Substitutions at the interface of an antibody Fv with a KorA-like protein

The starting design is an antibody Fv that sits against the helices and a connecting loop of a KorA-like protein from Pseudomonadota. Every structure and binding outcome here is predicted from a computed interface, not measured.

Target: MTKRDFEAAVKRLQISERGIDMARRVLVGGEAQSLVATDYGVTLGAVTHQVSRVWRTYVDALEVPPDHERVSAVLPKDKAEIVRTWERDSRRNR

Starting design: VH: QVQLVQSGAEVKKPGASVKVSCKASGYTFTSRNLHWVRQAPGQGLEWMGWIDPKDGETNYTQMFQGRVTMTRDTSISTAYMEVSRLRSDDTAVYYCARGPVDDGDGDTEDVWGKGTTVTVSS VL: QSALTQPPSASGSPGQSVTISCTGTSSDGERYNEVSWYQQHPGKAPKLMIYEDSKRPSGVPDRFSGSKSGNTASLTVSGLQAEDEADYYCSSITSKGKGVFGGGTKLTVL

The two are predicted to dock like this:
Amino acid sequence: MTKRDFEAAVKRLQISERGIDMARRVLVGGEAQSLVATDYGVTLGAVTHQVSRVWRTYVDALEVPPDHERVSAVLPKDKAEIVRTWERDSRRNR
Amino acid sequence: QVQLVQSGAEVKKPGASVKVSCKASGYTFTSRNLHWVRQAPGQGLEWMGWIDPKDGETNYTQMFQGRVTMTRDTSISTAYMEVSRLRSDDTAVYYCARGPVDDGDGDTEDVWGKGTTVTVSS
Amino acid sequence: QSALTQPPSASGSPGQSVTISCTGTSSDGERYNEVSWYQQHPGKAPKLMIYEDSKRPSGVPDRFSGSKSGNTASLTVSGLQAEDEADYYCSSITSKGKGVFGGGTKLTVL
């Protein structure tokens, strides 16, 4: 996640400075969640919680291009792999 | 103790401006966004905007675009909300509020000011 | 424009359960984020009862519970007591970072 996208996501959350810092180290800095938990003296679950909140907010804020829409489906594994390939190809061509 | 202390009631004429203050104590002022919410007599809650006290970034509701300015002074842990070009339908109680967070420090309570009554009468 | 729709009123007898709904509507495709619920007694500031869809702040009794499915959130008050008679507001933050409140529900304890 870029610094710009990270900061835009956290402005949409009721989140403390400590929660922001923990999520930034993981999502922007690429640090292990267990290391971050140890450094802040919190549980791994507390770090995972903030990371997930920021990530979900980021994903939900992504614009859908005019000729695209989001879908959700339960599919046979072979069909699901095809859909994942289509999704990757769509992101690359943006 | 964590508290938000707001300035006193104000009476204004249409066309004037009002500036309400909100002094924070008992927590790190720059650690969380501060929200402004108003409530007209007999009406529901209306979100006006938030300010990030760390950098002064704001986000306002579209209805107040061009009429509202939110600022802060970090040296005295105080936020300000100003409404210009007041109309009679701006008569309301104006609240500042800090929302709760669950980041492992145990402070999950929201904090609201007691409100500032602004009356706009011709 | 984005809105959160609540019923204007709800009622129940002491000891019963009442559920208040909060449904997001959007004319521009905005999606609501985490939902909070506030209780307000007359003449007082609102008090947070539920945040992050279903979490309770310290000091809020467990007879208040929240849930969210799709674009609809629910507040359930079980074991109704006289002091639960108040106005209840749902609130969220849109994908554009703007706060929003529902119109409020007046809960009457019969």
């Amino acid at each position: 996640m870029t610094k710009r996208d990270f900061e835009a996501a956290v402005k949409r959350l009721q989140i403390s400075e400590r929660g922001i810092d923990m999520a930034r180290r993981v999502l922007v800095g690429g640090e292990a969640q267990s290391l971050v938990a140890t450094d802040y003296g919190v549980t791994l679950g507390a770090v995972t919680h903030q990371v997930s909140r920021v990530w979900r907010t980021y994903v939900d804020a992504l614009e859908v291009p005019p000729d695209h829409e989001r879908v959700s489906a339960v599919l046979p594994k072979d069909k699901a792999e095809i859909v994942r390939t289509w999704e990757r190809d769509s992101r690359r061509n943006r | 103790q964590v508290q938000l202390v707001q300035s006193g009631a104000e009476v204004k004429k249409p066309g004037a401006s009002v500036k309400v203050s909100c002094k924070a104590s008992g927590y790190t002022f720059t650690s969380r966004n501060l929200h402004w919410v108003r409530q007209a007599p007999g009406q529901g809650l209306e979100w006006m905007g938030w300010i990030d006290p760390k950098d002064g970034e704001t986000n306002y509701t579209q209805m107040f675009q061009g009429r509202v300015t939110m600022t802060r002074d970090t040296s005295i842990s105080t936020a300000y909300m100003e409404v210009s070009r007041l109309r009679s339908d701006d008569t309301a109680v104006y609240y500042c509020a800090r929302g709760p967070v669950d980041d492992g420090d145990g402070d999950t309570e929201d904090v609201w000011g007691k409100g500032t009554t602004v009356t706009v009468s011709s | 424009q984005s809105a959160l729709t609540q019923p204007p009123s709800a009622s129940g007898s002491p000891g019963q359960s009442v559920t208040i709904s909060c449904t997001g509507t959007s004319s521009d495709g905005e999606r609501y984020n985490e939902v909070s619920w506030y209780q307000q007694h007359p003449g007082k500031a609102p008090k947070l009862m539920i945040y992050e869809d279903s979490k309770r702040p310290s000091g809020v009794p467990d007879r208040f519970s929240g849930s969210k499915s799709g674009n609809t959130a629910s507040l359930t008050v079980s074991g109704l007591q006289a002091e639960d008679e108040a106005d209840y507001y749902c609130s969220s933050i849109t994908s554009k970072g703007k706060g929003v409140f529902g119109g409020g529900t007046k809960l009457t304890v019969l």

Numbering runs sequentially along each chain, and binder residues are marked heavy or light. Heavy CDR2 forms salt bridges with target Lys11 and Glu17, while heavy CDR3 lies against target Ile15, Ser16, Arg18 and Gln50. The light chain meets target Arg12 with its CDR3 and presents glutamates to a helical face bearing target His49, Arg53 and Arg56. Each design derives from, and is compared with, the best so far, called the reference.

1. Heavy Ser31Asp/Gly99Phe with light Arg31Tyr/Ile93Phe is strongly disfavored by the calculation. In the reference, heavy Ser31 makes a backbone hydrogen bond with target Glu17, heavy Gly99 grazes target Gln14, and light Ile93 rests on target Arg12. The variant cannot be placed reliably, so crowding by the new aromatic rings is only a conjecture.

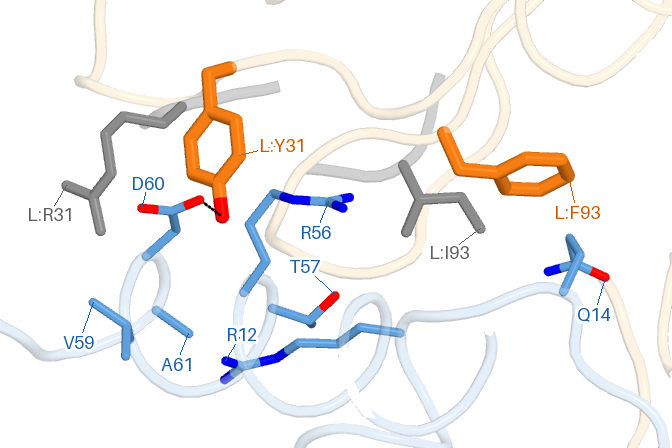
Light Arg31Tyr/Ile93Phe near target Arg12, Gln14 and Asp60, with old side chains gray, new ones orange and target residues blue. Only one of the repeated predictions is pictured each time, with dashes for its possible hydrogen bonds; a bond that most other predictions lack is treated as absent in the text.

2. Heavy Asn33Lys with light Thr94Ser is predicted to boost binding and becomes the reference. Heavy residue 33 gives up a marginal contact with target Lys11, and light residue 94 still only skims target Arg12. Elsewhere, heavy Asp103 gains packing against target Arg18, suggesting an indirect benefit that cannot be assigned to either substitution.

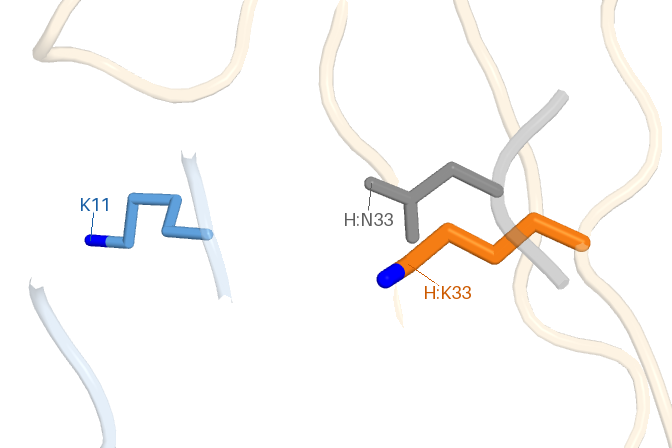
Heavy Asn33Lys beside target Lys11.

3. With heavy Ser31Arg and light Glu52Ser, predicted affinity is lower. Light Glu52 hydrogen-bonds to target His49 and pairs with target Arg53, whereas the short, neutral serine does neither. The heavy substitution also removes the backbone bond to target Glu17, and heavy His35 loses its bond to target Gln14. New contacts between heavy Asp102 and target His49 apparently fail to compensate.

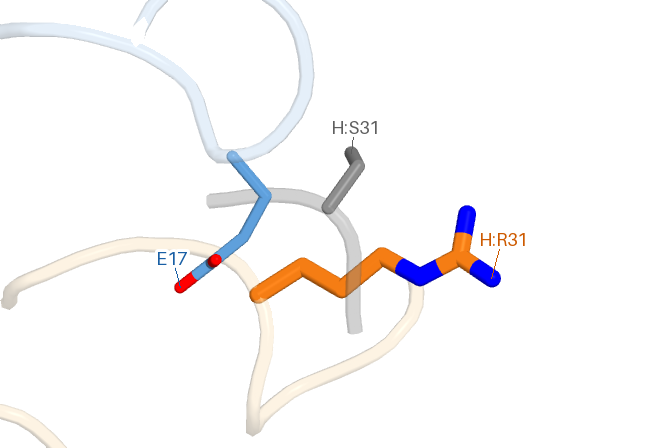
Heavy Ser31Arg beside target Glu17.

4. Light Arg31Leu/Tyr32Asn/Lys55Gln/Ile93Leu underperforms in silico. Replacing light Arg31 removes a salt bridge to target Asp60 and a backbone hydrogen bond to target Arg12. Light Gln55 lacks the lysine's bond to target His49, and light Leu93 keeps target Arg12 and Leu13 but releases Gln14. Light Asn33 also loses its hydrogen bonds, so a broadly thinned polar network is the likely cause.

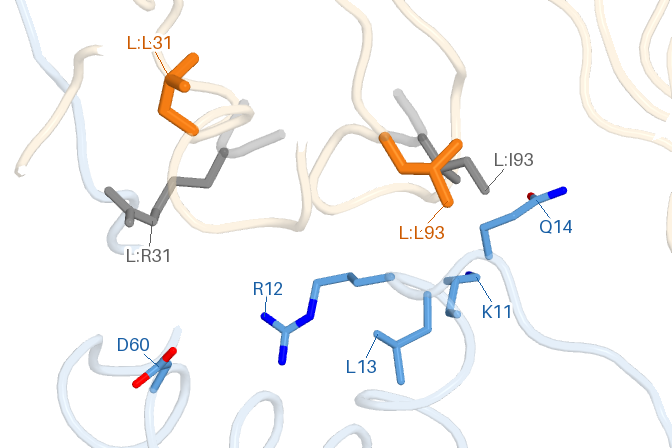
Light Arg31Leu/Ile93Leu with target Arg12, Leu13, Gln14 and Asp60.

5. Light Gly97Ala is favored by the calculation and carried forward. Glycine scarcely reaches target Lys11, while alanine packs against it. The added methyl group plausibly supplies a little nonpolar contact in this version of the interface.

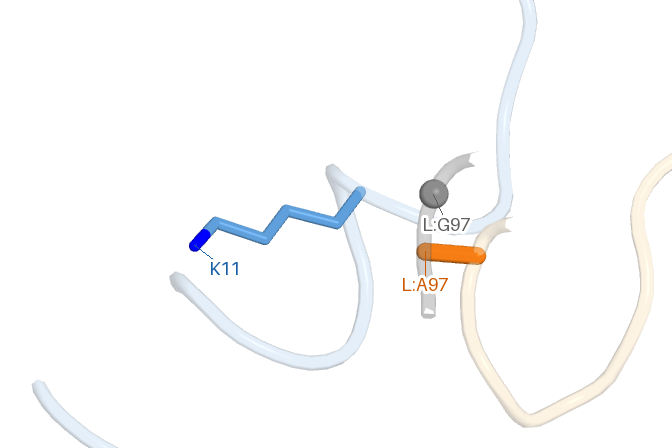
Light Gly97Ala next to target Lys11.

6. Heavy His35Gln/Glu57Gln with light Glu52Arg/Lys55Tyr is predicted to diminish binding greatly. The heavy substitutions remove a hydrogen bond to target Gln14 and a salt bridge to target Lys11. Light Tyr55 lies against target His49 without the former hydrogen bond. Light Arg52 still bonds to that histidine, but puts a positive charge beside target Arg53, probably turning an attraction into a repulsion.

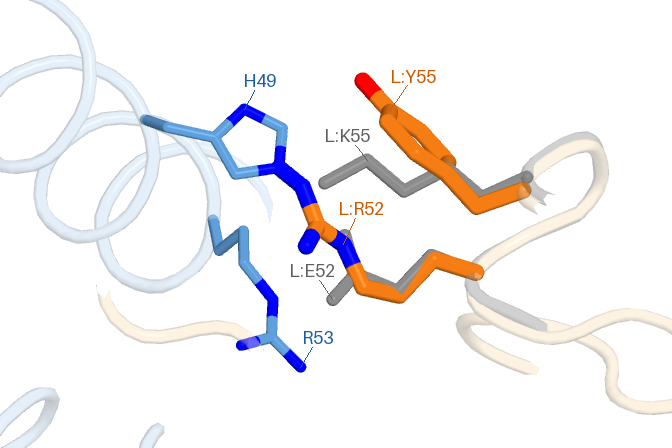
Light Glu52Arg/Lys55Tyr facing target His49 and Arg53.

7. Heavy Asp103Pro lowers predicted affinity. The aspartate hydrogen-bonds to target Ser16 and lies along target Arg18, whereas proline merely brushes target Gln50. Neighboring heavy Asp102 also loses its backbone bond to that glutamine. This single substitution suggests that the site needs a hydrogen-bond acceptor, although proline's restricted backbone may contribute.

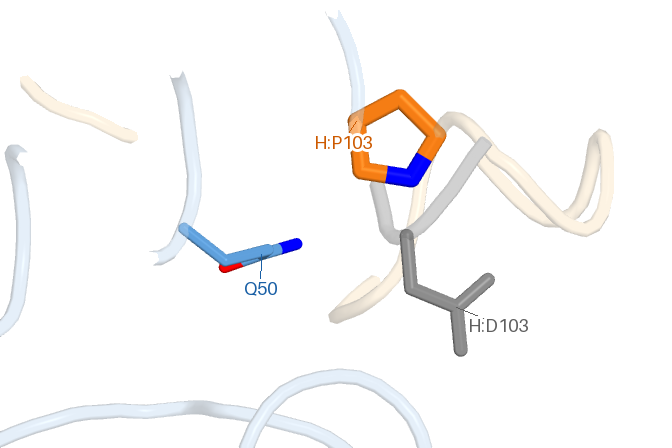
Heavy Asp103Pro near target Gln50, with the old binder superposed on the new pose.

8. Predicted affinity is far lower for heavy Arg32Trp/Gly99Phe/Asp103Tyr with light Asn33Asp. In the reference, heavy Asp103 bonds to target Ser16, and light Asn33 to target Thr57 and the backbone of target Arg12. Added bulk and the loss of the asparagine's amide donor could disturb these contacts, but no dependable pose emerges to test the idea.

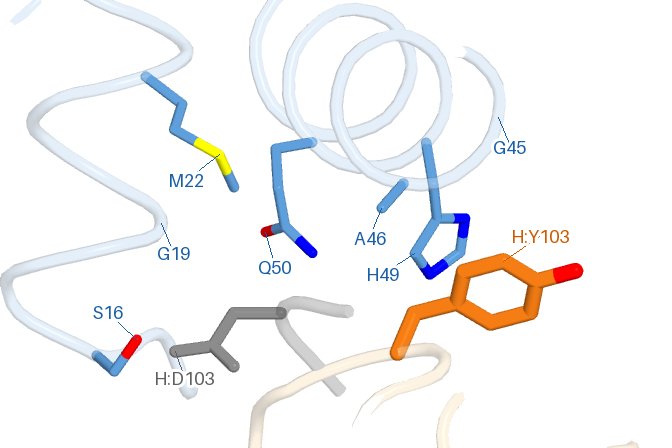
Heavy Asp103Tyr among target Ser16, Gly19, Met22 and Gln50, with the variant superposed on the earlier design's pose.

9. Light Ile93Gly underperforms by a wide margin in silico. Isoleucine fits against target Arg12 and Leu13, while glycine retains only a glancing contact with the arginine. As nothing else is substituted, the loss traces to this position, probably through missing hydrophobic packing and perhaps a more flexible loop.

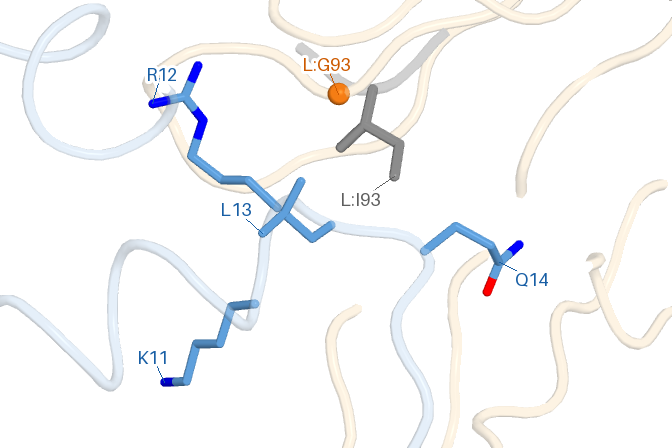
Light Ile93Gly alongside target Lys11, Arg12, Leu13 and Gln14.

10. Heavy Arg32Tyr/Asp103Ile with light Asn33Tyr/Glu52Tyr is heavily disfavored by the calculation. The design replaces the carboxylates that engage target Ser16, His49 and Arg53, together with the asparagine that engages target Thr57. Larger, uncharged residues presumably suit these polar partners poorly, though the modeled placement is too uncertain to reveal new contacts.

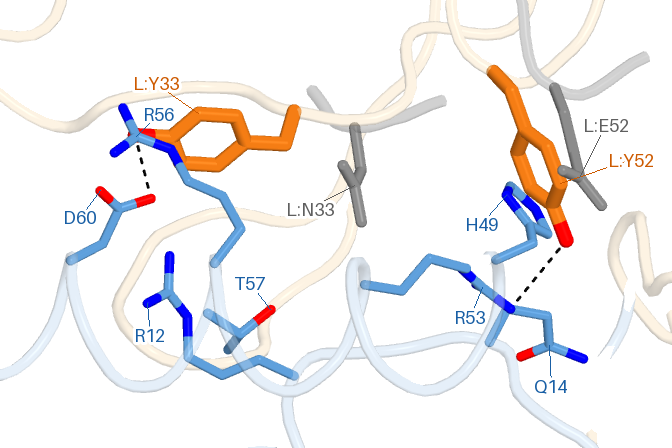
Light Asn33Tyr/Glu52Tyr with target Arg12, His49, Arg53 and Thr57.

11. Heavy Pro100Thr/Asp103Gln with light Asn33Tyr/Ser95Tyr is predicted to diminish binding. Heavy Thr100 gains a backbone hydrogen bond to target Gln14, and light Tyr95 engages target Arg12 and Pro66. However, heavy Gln103 loses the bond to target Ser16, light Tyr33 trades hydrogen bonds for packing, and heavy Val101 comes away from target Ile15 and Ser16. These losses seem to outweigh the gains.

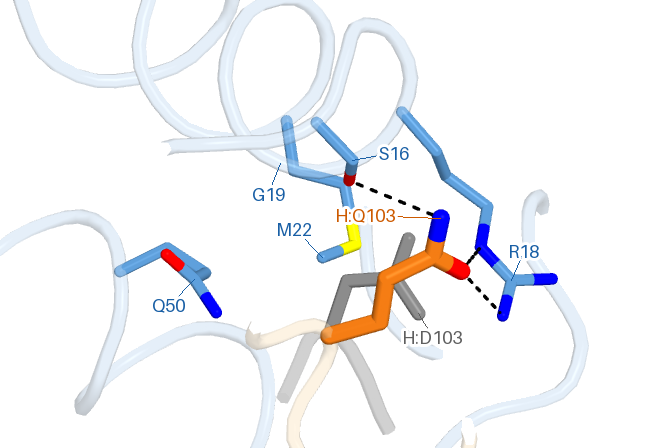
Heavy Asp103Gln near target Ser16, Arg18 and Gln50.

12. For heavy Asp103Ser with light Glu34Asp, predicted affinity is much lower. In the reference, light Glu34 rests on target Leu13 and forms salt bridges with target Arg53 and Arg56. Aspartate keeps the charge but may lack the reach, while the heavy substitution removes an acid beside target Ser16 and Arg18. The variant has no trustworthy pose, and the two effects cannot be separated.

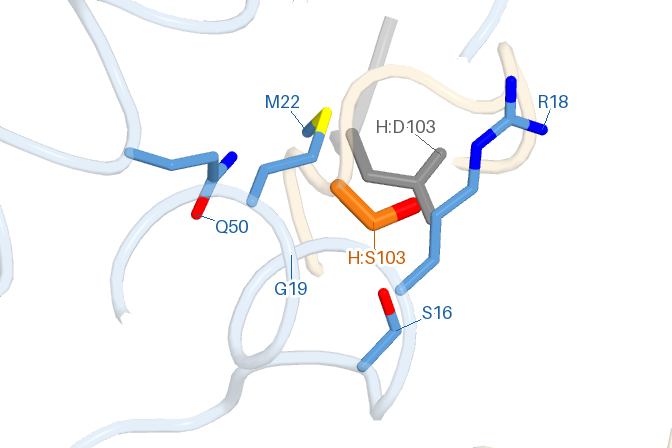
Heavy Asp103Ser with target Ser16, Arg18 and Gln50.

13. Heavy Gly104Asp/Asp110Ser with light Glu30Pro/Ile93Met outperforms the reference in silico and replaces it. Heavy Asp104 settles against target Ala46, which glycine hardly reaches, and light Met93 keeps target Arg12 while exchanging Leu13 for Gln14. Light Tyr32 and Asn33 gain hydrogen bonds to target Arg12, although heavy Asp103 loses its packing on target Arg18. Heavy residue 110 and light residue 30 make no persistent target contact before or after. A closer fit may explain the gain, but no substitution is isolated.

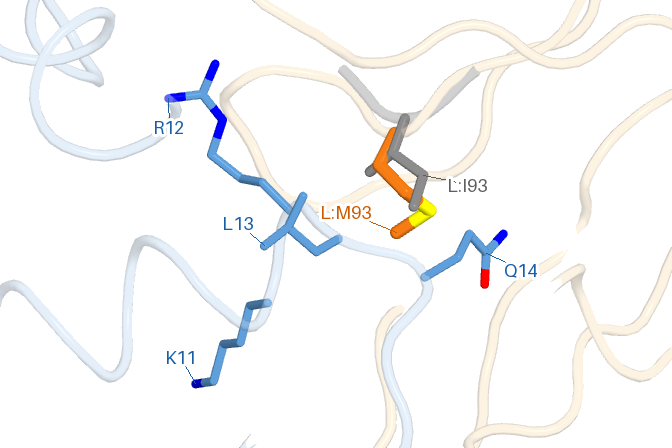
Light Ile93Met alongside target Arg12, Leu13 and Gln14.

14. Light Ala97Gly raises predicted affinity and gives the new reference. Restoring glycine surrenders the packing on target Lys11, and heavy Glu57 loses its salt bridge there. At target Arg12, light Asp28 gains a salt bridge as light Tyr32 loses a backbone bond. Because the opposite substitution is favored in design 5, the preference at this position probably depends on the surrounding sequence.

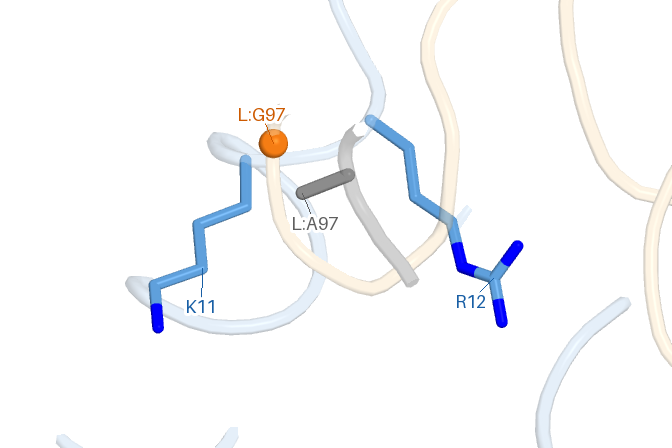
Light Ala97Gly next to target Lys11 and Arg12.

15. Heavy Ser31His/Gly99Thr/Asp102Asn with light Arg31Asn is predicted to diminish binding sharply. Heavy residue 31 loses its backbone bond to target Glu17, and light residue 31 its salt bridge to target Glu63. Heavy Thr99 presses on target Gln14, while heavy His35 no longer bonds there. Heavy Asn102 keeps the backbone bond to target Gln50, but both it and heavy Asp104 leave target His49. The penalty likely reflects these losses together.

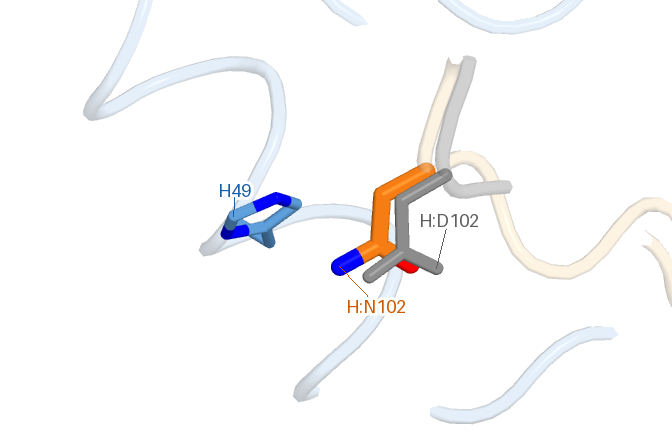
Heavy Asp102Asn beside target His49.

Design 14 is the best overall, with a confidently modeled interface and far higher predicted affinity than the start. It carries heavy Asn33Lys/Gly104Asp/Asp110Ser and light Glu30Pro/Ile93Met/Thr94Ser.

Final design: VH: QVQLVQSGAEVKKPGASVKVSCKASGYTFTSRKLHWVRQAPGQGLEWMGWIDPKDGETNYTQMFQGRVTMTRDTSISTAYMEVSRLRSDDTAVYYCARGPVDDDDGDTESVWGKGTTVTVSS VL: QSALTQPPSASGSPGQSVTISCTGTSSDGPRYNEVSWYQQHPGKAPKLMIYEDSKRPSGVPDRFSGSKSGNTASLTVSGLQAEDEADYYCSSMSSKGKGVFGGGTKLTVL

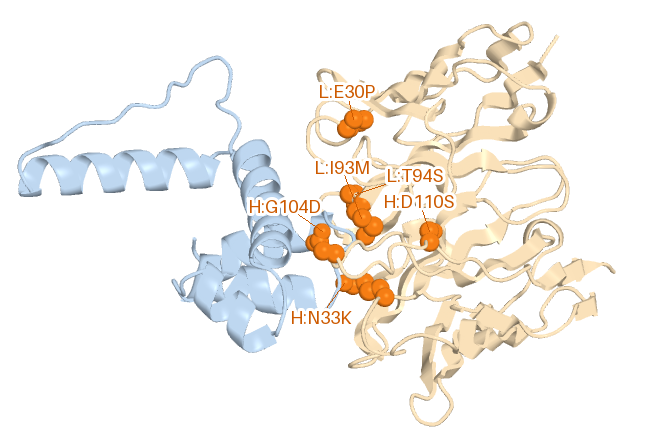
The whole final complex, with the target pale blue, the binder pale orange and side chains that differ from the start as orange spheres.

The predictions favor a binder that meets this largely basic surface with well-placed acids and a patch of hydrophobic packing. Single substitutions support aspartate at heavy 103, bonded to target Ser16, and a substantial nonpolar side chain at light 93, such as isoleucine or methionine, against target Arg12 and the adjoining loop. Either glycine or alanine can be preferred at light 97, depending on context.

Combined substitutions and the final model give less direct support for glutamates at light 34 and 52, facing target Arg53 and Arg56, and aspartates at heavy 102 and 104, beside target His49. They also favor keeping light Arg31 near target Asp60 and Glu63, and the hydrogen bonds of heavy Ser31 and His35 and light Asn33 and Lys55. On the same shared evidence, the calculations discourage shortening, neutralizing or reversing those acids, enlarging heavy Gly99, and introducing several aromatic residues at once.